# Side-chain replacements in a minibinder against a DUF1697 protein

An arginine stands on a glycine-containing loop of the target, a DUF1697 domain-containing protein from Alphaproteobacteria. Around it lies a site with more basic side chains and exposed backbone, met here by a two-helix, 67-residue minibinder. All structures and binding effects below are computed estimates, untested by experiment.

Target: MDPTRYIVLFRGVGGATQLPVKRLKAVLDDAGFEDVATYINSGNAVLTASLDEAGVVEAVGEAVRREMGFDKAVIARGADDWDLMIARNPFAQAADDPTRVHVYALEAAPQPEDVEALEAKAGGTERFHLNGRTLYLHTPDGMGTSRFAPKIEPTLKVAMTARNWRSMLALQELARGG

Starting binder: GIDEIEEILQKILKTLWKIINNVYEIMVKTQGKVDDDIMNDLGSIYNQLMSILKTLQKIFFELDERR

In silico complex, binder last:
């Protein structure tokens, strides 16, 4: 496998579950990943590996489980895929306040029936767009009071994690060397 | 009634979201400029607030189902 740059997202960091950035970097370095960097202390890393996406998820998951006790989901995307995710955001022009646009990375593409069920629950001023394993959400009044956002994961029935638009762009920059 | 509970909860969620966004802004502005202990504490605060937000939003979902 040729070396590939990945963005890695750790789902469910919070409460009793912590991923201190220095410790996380050290664990990933010791696991044999190259050029490891982290972005703010909210469960984000970039790294280079000669593994495919599934191999990265498995190897990262095992390393953080063994060394840090982290047993929540890990999601990875190649940097080329991340570039496409950013380019395909239909709400990029609405992101004057980037806390009102979120991008969800899904572990798998949802079933069409579940997407249809989600569409039936959408309404008001909020909009979403689903493309494969990526969901874009625009919340003009903010994510905090959204009645729709909490319905996304239970309706689509696949594991997922979201980042606001600023984090998406910052991770893109970090993956490409800063 | 339920309408009153939802109104109070909406006020809480709106305020909490503002606090979360402000903590996030601090994290961005301080990255690489403060001790690792401070960054770890800020991250812990942010992540705990997000967990509280998600729990409160789950209450919204449950109240929606009863309507």
């Amino acid at each position: 496998m040729d070396p590939t740059r990945y963005i890695v997202l750790f789902r469910g960091v919070g409460g009793a579950t912590q991923l201190p950035v220095k410790r996380l970097k050290a664990v990933l370095d010791d696991a044999g990943f190259e050029d490891v960097a982290t972005y703010i202390n909210s469960g984000n890393a970039v790294l280079t590996a000669s593994l495919d996406e599934a191999g990265v998820v498995e190897a990262v998951g095992e390393a953080v489980r063994r060394e840090m006790g982290f047993d929540k989901a890990v999601i990875a995307r190649g940097a080329d895929d991340w570039d496409l995710m950013i380019a395909r955001n239909p709400f990029a022009q609405a992101a004057d306040d980037p806390t009102r646009v979120h991008v969800y990375a899904l572990e798998a593409a949802p079933q069409p029936e579940d997407v249809e069920a989600l569409e039936a629950k959408a309404g008001g001023t909020e909009r979403f767009h689903l493309n494969g394993r990526t969901l874009y959400l625009h919340t003009p009044d903010g994510m905090g009071t959204s009645r729709f956002a909490p319905k996304i994961e239970p309706t689509l029935k696949v594991a997922m994690t979201a980042r606001n638009w600023r984090s998406m762009l910052a991770l893109q920059e970090l993956a490409r060397g800063g | 009634g339920i309408d009153e509970i939802e109104e109070i909860l909406q006020k809480i969620l709106k305020t909490l979201w503002k606090i979360i966004n402000n903590v996030y802004e601090i994290m961005v502005k301080t990255q690489g400029k403060v001790d690792d202990d401070i960054m770890n504490d800020l991250g812990s605060i942010y992540n705990q607030l997000m967990s509280i937000l998600k729990t409160l939003q789950k209450i919204f979902f449950e109240l929606d189902e009863r309507r």

Each round altered the incumbent, meaning the best binder so far.

## Round 1: leucine 13 to tyrosine

Should this replacement be adopted, the target is predicted to be held about equally tightly. Packing from this first-helix position moved from target Thr145 to Gly144. Contacts gained elsewhere may have offset the loss of binder Gln57's backbone hydrogen bonds. Leucine stayed.

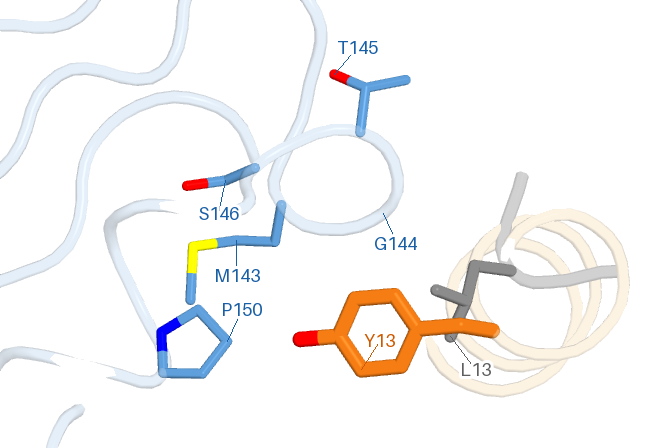
Leucine 13 (gray) to tyrosine (orange), with target residues including Gly144 and Thr145 in blue. Dashes in these pictures mark polar contacts in a single prediction; only those that persist from model to model count as bonds in the text.

## Round 2: tyrosine 24 to valine, asparagine 40 to isoleucine, phenylalanine 61 to glutamate

Together, these probably impaired binding severely, as modelled. The original residues had met target Tyr39, Ile40, Arg166 and Ser167 (position 24), Pro20 (position 40) and Lys151 (position 61). The variant could not be placed reliably, and no single replacement could be blamed.

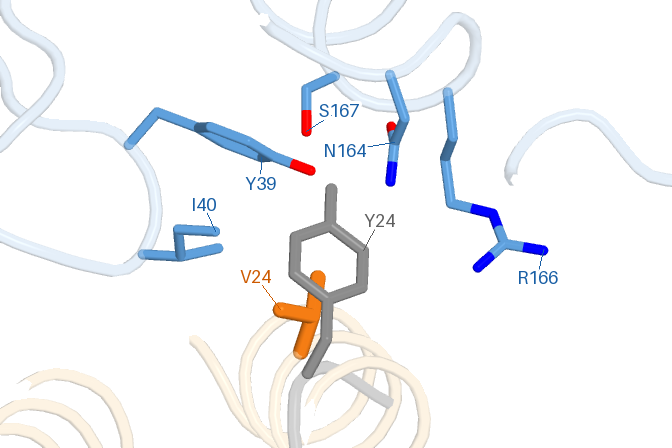
Tyrosine 24 to valine, near target Tyr39, Arg166 and Ser167.

## Round 3: serine 44 to valine

Carrying this replacement, the binder was predicted to bind like the incumbent. Serine, on the second helix, had only grazed target Gln18. Valine rested against it, but binder Gln31 lost its packing with target Ile40. Serine stayed.

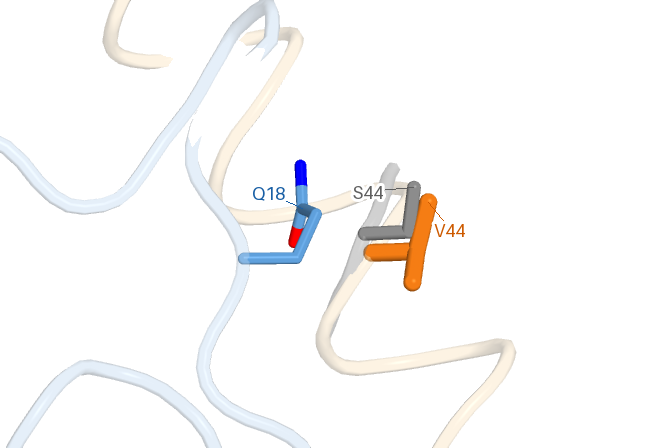
Serine 44 to valine, beside target Gln18.

## Round 4: glutamine 57 to isoleucine

For this variant, we'd expect binding to be far weaker than the incumbent's. From the second helix, glutamine had hydrogen-bonded to the backbone of target Met143 and Gly144 and leaned on Pro150. Isoleucine's side chain cannot form such bonds, which may be why no dependable complex emerged.

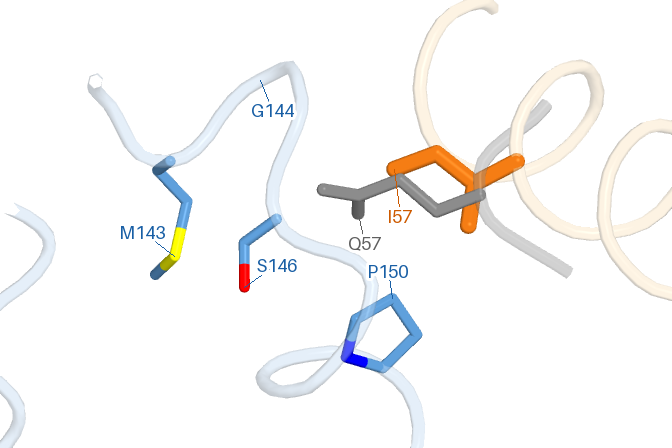
Glutamine 57 to isoleucine, near target Met143, Gly144 and Pro150.

## Round 5: glutamate 25 to isoleucine, glutamine 31 to phenylalanine, glutamine 48 to isoleucine

Should these be adopted, the predicted hold on the target would be far weaker. Binder Glu25 had paired with target Arg166, Gln31 in the connecting loop had bonded to target Ile40's backbone, and Gln48 had touched target Gly15. Stripping out these polar groups plausibly hurt, but the variant's placement was too uncertain to tell.

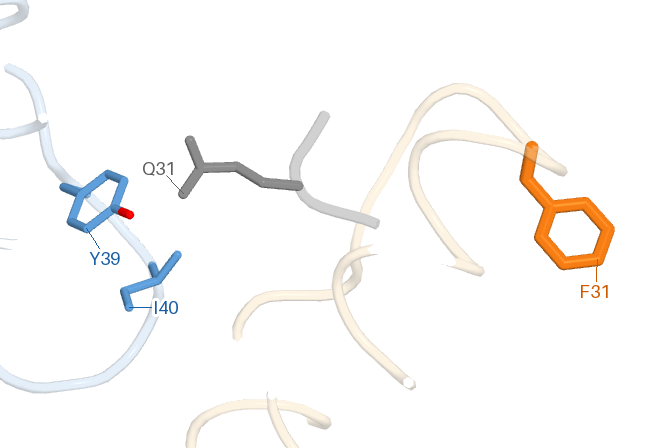
Glutamine 31 to phenylalanine, overlaid on the incumbent's pose near target Tyr39 and Ile40.

## Round 6: glutamate 6 to leucine

This probably improved binding, by the prediction, and it was carried forward. Glutamate, early in the first helix, had formed a salt bridge with target Arg147, whereas leucine found no lasting partner. Binder Tyr24 gained packing on target Asn164 but lost its bond to Tyr39. The contacts did not explain the gain.

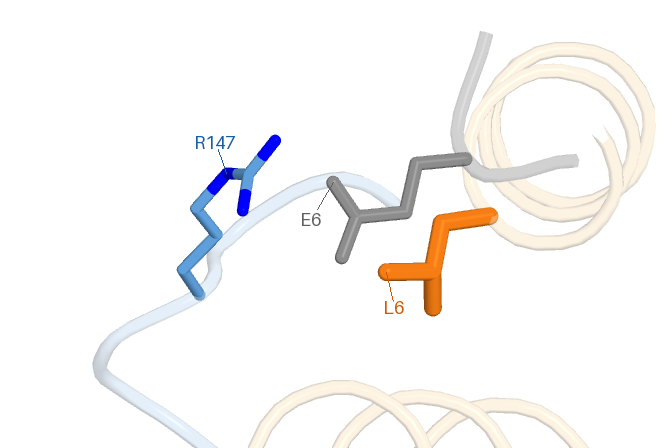
Glutamate 6 to leucine, with target Arg147.

## Round 7: glutamine 48 to aspartate

Carrying aspartate here, the binder was modelled as binding better and became the incumbent. Glutamine had by now only brushed target Gly15, while aspartate hydrogen-bonded to its backbone. Glycine leaves its amide accessible, which likely suited a short carboxylate.

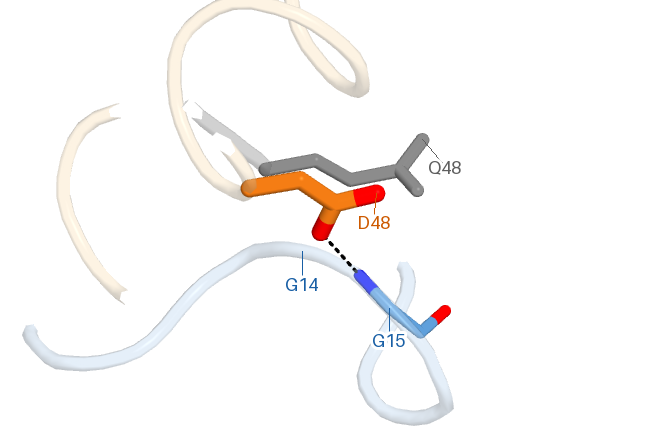
Glutamine 48 to aspartate, beside target Gly14 and Gly15.

## Round 8: phenylalanine 60 to tyrosine

Here we'd expect binding on par with the incumbent's. The ring, late in the second helix, still lay against target Arg147 and added a hydrogen bond to it. However, binder Asp64 lost its salt bridge to that arginine, perhaps cancelling the benefit. Phenylalanine stayed.

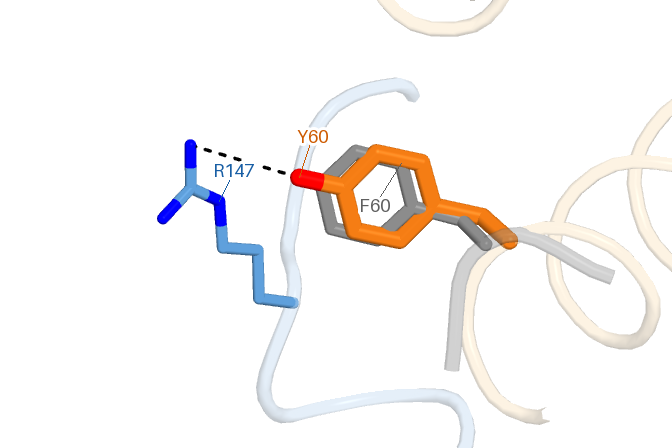
Phenylalanine 60 to tyrosine, beside target Arg147.

## Round 9: leucine 13 to tyrosine

Should this be adopted in the updated incumbent, the target is predicted to be held more weakly. Leucine had barely reached target Gly144 and Thr145. Tyrosine pressed on Gly144, but binder Gln10 and Leu53 lost packing on that loop, and binder Lys54 approached the like-charged target Arg11. Those shifts may explain why a previously neutral replacement now carried a cost.

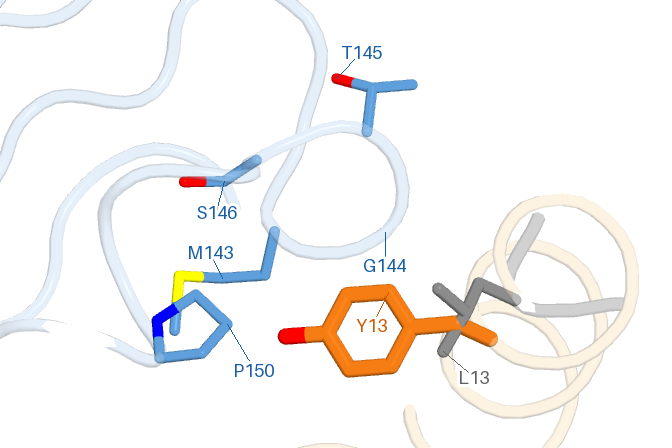
Leucine 13 to tyrosine, near target Gly144 and Thr145.

## Round 10: phenylalanine 60 to aspartate

This probably improved binding, as computed, and was kept. Ring packing on target Arg147 gave way to a salt bridge, and binder Gln10 and Asp64 also settled against that arginine. Since tyrosine's hydrogen bond had brought no net gain, negative charge seemed the useful feature.

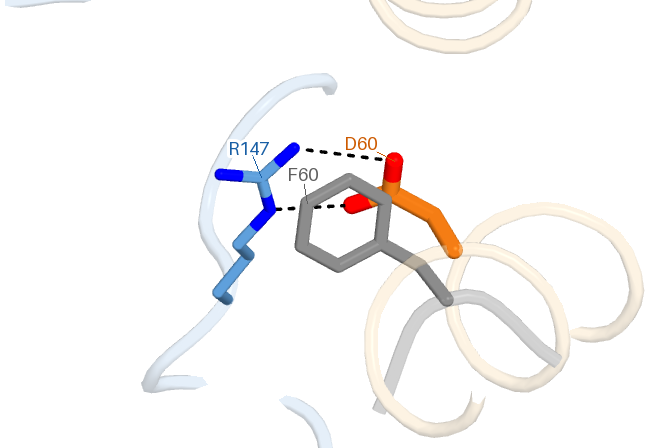
Phenylalanine 60 to aspartate, beside target Arg147.

## Round 11: tryptophan 17 to aspartate, tyrosine 24 to glutamate, phenylalanine 61 to valine

Carrying all three, the binder was predicted to bind better and became the incumbent. On the first helix, Trp17 had spanned target Thr99, His102 and Gly142 through Gly144, whereas aspartate touched only Gly144. Glu24 kept tyrosine's hydrogen bonds to target Asn164 and Ser167 but dropped its other contacts. On the second helix, Val61 retained target Pro150 and Lys151 and added Arg147.

The improvement came despite lost contacts, including binder Glu25's bridge to target Arg166. Extra negative charge may have suited this basic site, but no replacement could be credited alone.

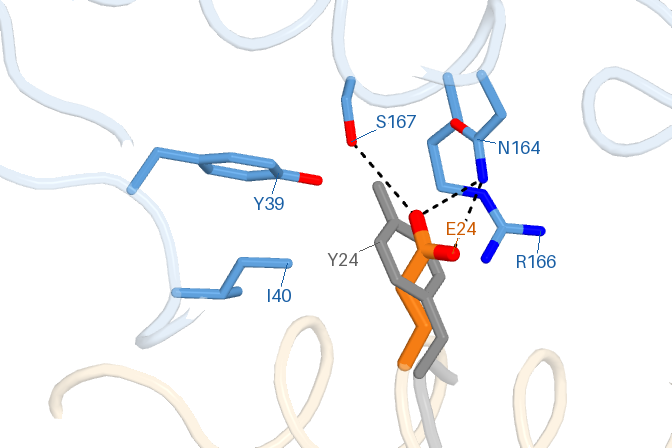
Tyrosine 24 to glutamate, near target Asn164, Arg166 and Ser167.

## Round 12: glutamate 25 to aspartate

For this variant, we'd expect binding to match the incumbent's. Glutamate had scarcely touched target Arg166, and aspartate restored the salt bridge. Binder Glu24 lost its bond to target Ser167, however, suggesting an even trade. Glutamate stayed.

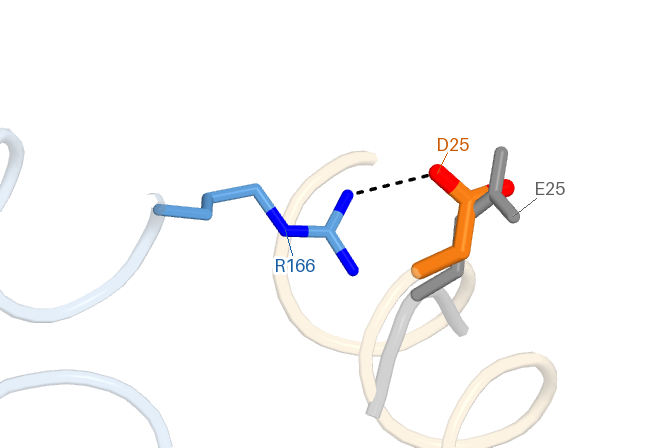
Glutamate 25 to aspartate, beside target Arg166.

## Round 13: glutamate 24 to phenylalanine

Should this be adopted, the predicted hold would be about as tight. Hydrogen bonds to target Asn164 and Ser167 were exchanged for packing on Ile40, Asn164 and Arg166, and binder Glu25 regained its bridge to Arg166. Either arrangement apparently served, and glutamate stayed.

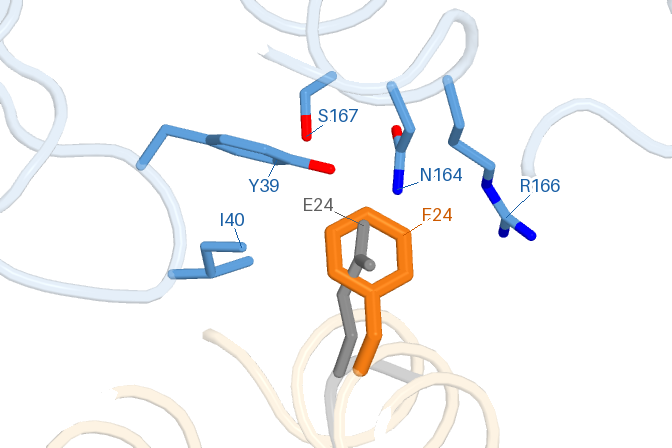
Glutamate 24 to phenylalanine, near target Ile40, Asn164 and Arg166.

## Round 14: glutamine 31 to tyrosine, aspartate 36 to tyrosine, glutamine 57 to tryptophan

These probably impaired binding greatly, according to the modelling. Bulky aromatics replaced both backbone-bonding glutamines and the aspartate paired with target Lys22, and no trustworthy bound arrangement was found. That echoed round 4, without isolating position 57.

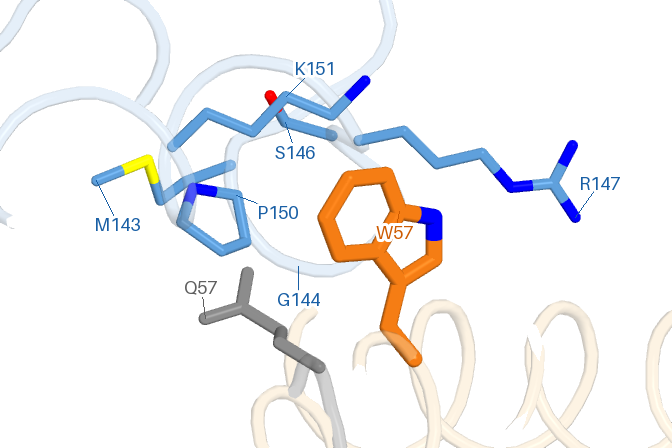
Glutamine 57 to tryptophan, overlaid on the incumbent's pose near target Met143, Gly144 and Pro150.

## Round 15: asparagine 47 to isoleucine

Carrying isoleucine here, the binder was expected to bind like the incumbent. This second-helix position extended its packing from target Val13 to Gly14 and Asn41, perhaps offset by binder Glu24 losing its bond to target Ser167. Asparagine stayed.

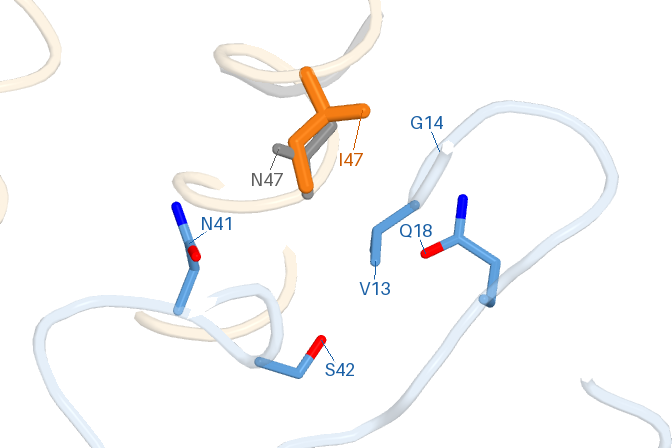
Asparagine 47 to isoleucine, near target Val13, Gly14 and Asn41.

## The final design and what the target wants

The best design came from round 11 and was predicted to bind far better than the start. It carried Leu6, Asp17, Glu24, Asp48, Asp60 and Val61.

Final binder: GIDEILEILQKILKTLDKIINNVEEIMVKTQGKVDDDIMNDLGSIYNDLMSILKTLQKIDVELDERR

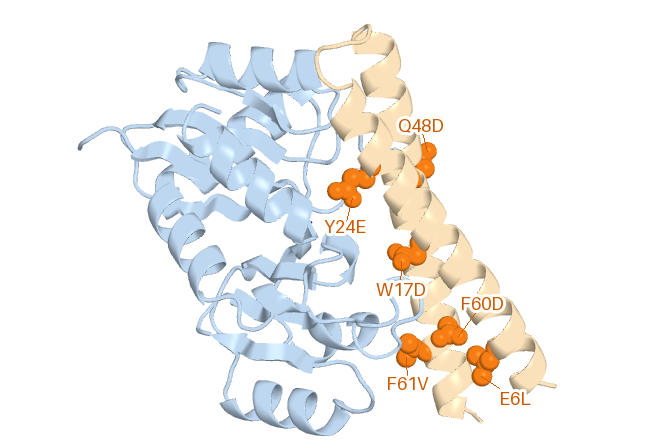
The final complex, with the target pale blue, the binder pale orange and side chains differing from the start as orange spheres.

The predictions favored acids facing the target's basic residues, most clearly binder Asp60 at target Arg147. Binder Asp64 shared that arginine, while Glu65 and Asp36 paired with target Lys151 and Lys22. Position 6 was the exception, doing better as leucine.

They also favored polar side chains against exposed target backbone: binder Gln57 at Met143 and Gly144, Asp48 at Gly15, and possibly Gln31 at Ile40, though that position was never changed alone. Position 24 accepted glutamate or phenylalanine, and positions 17 and 61 needed no aromatic ring in the final combination.

The predictions argued against making Gln57 hydrophobic, or several polar contacts at once. Tyrosine at 13 was neutral at best, and extra hydrophobic packing at 44 or 47 brought no expected gain.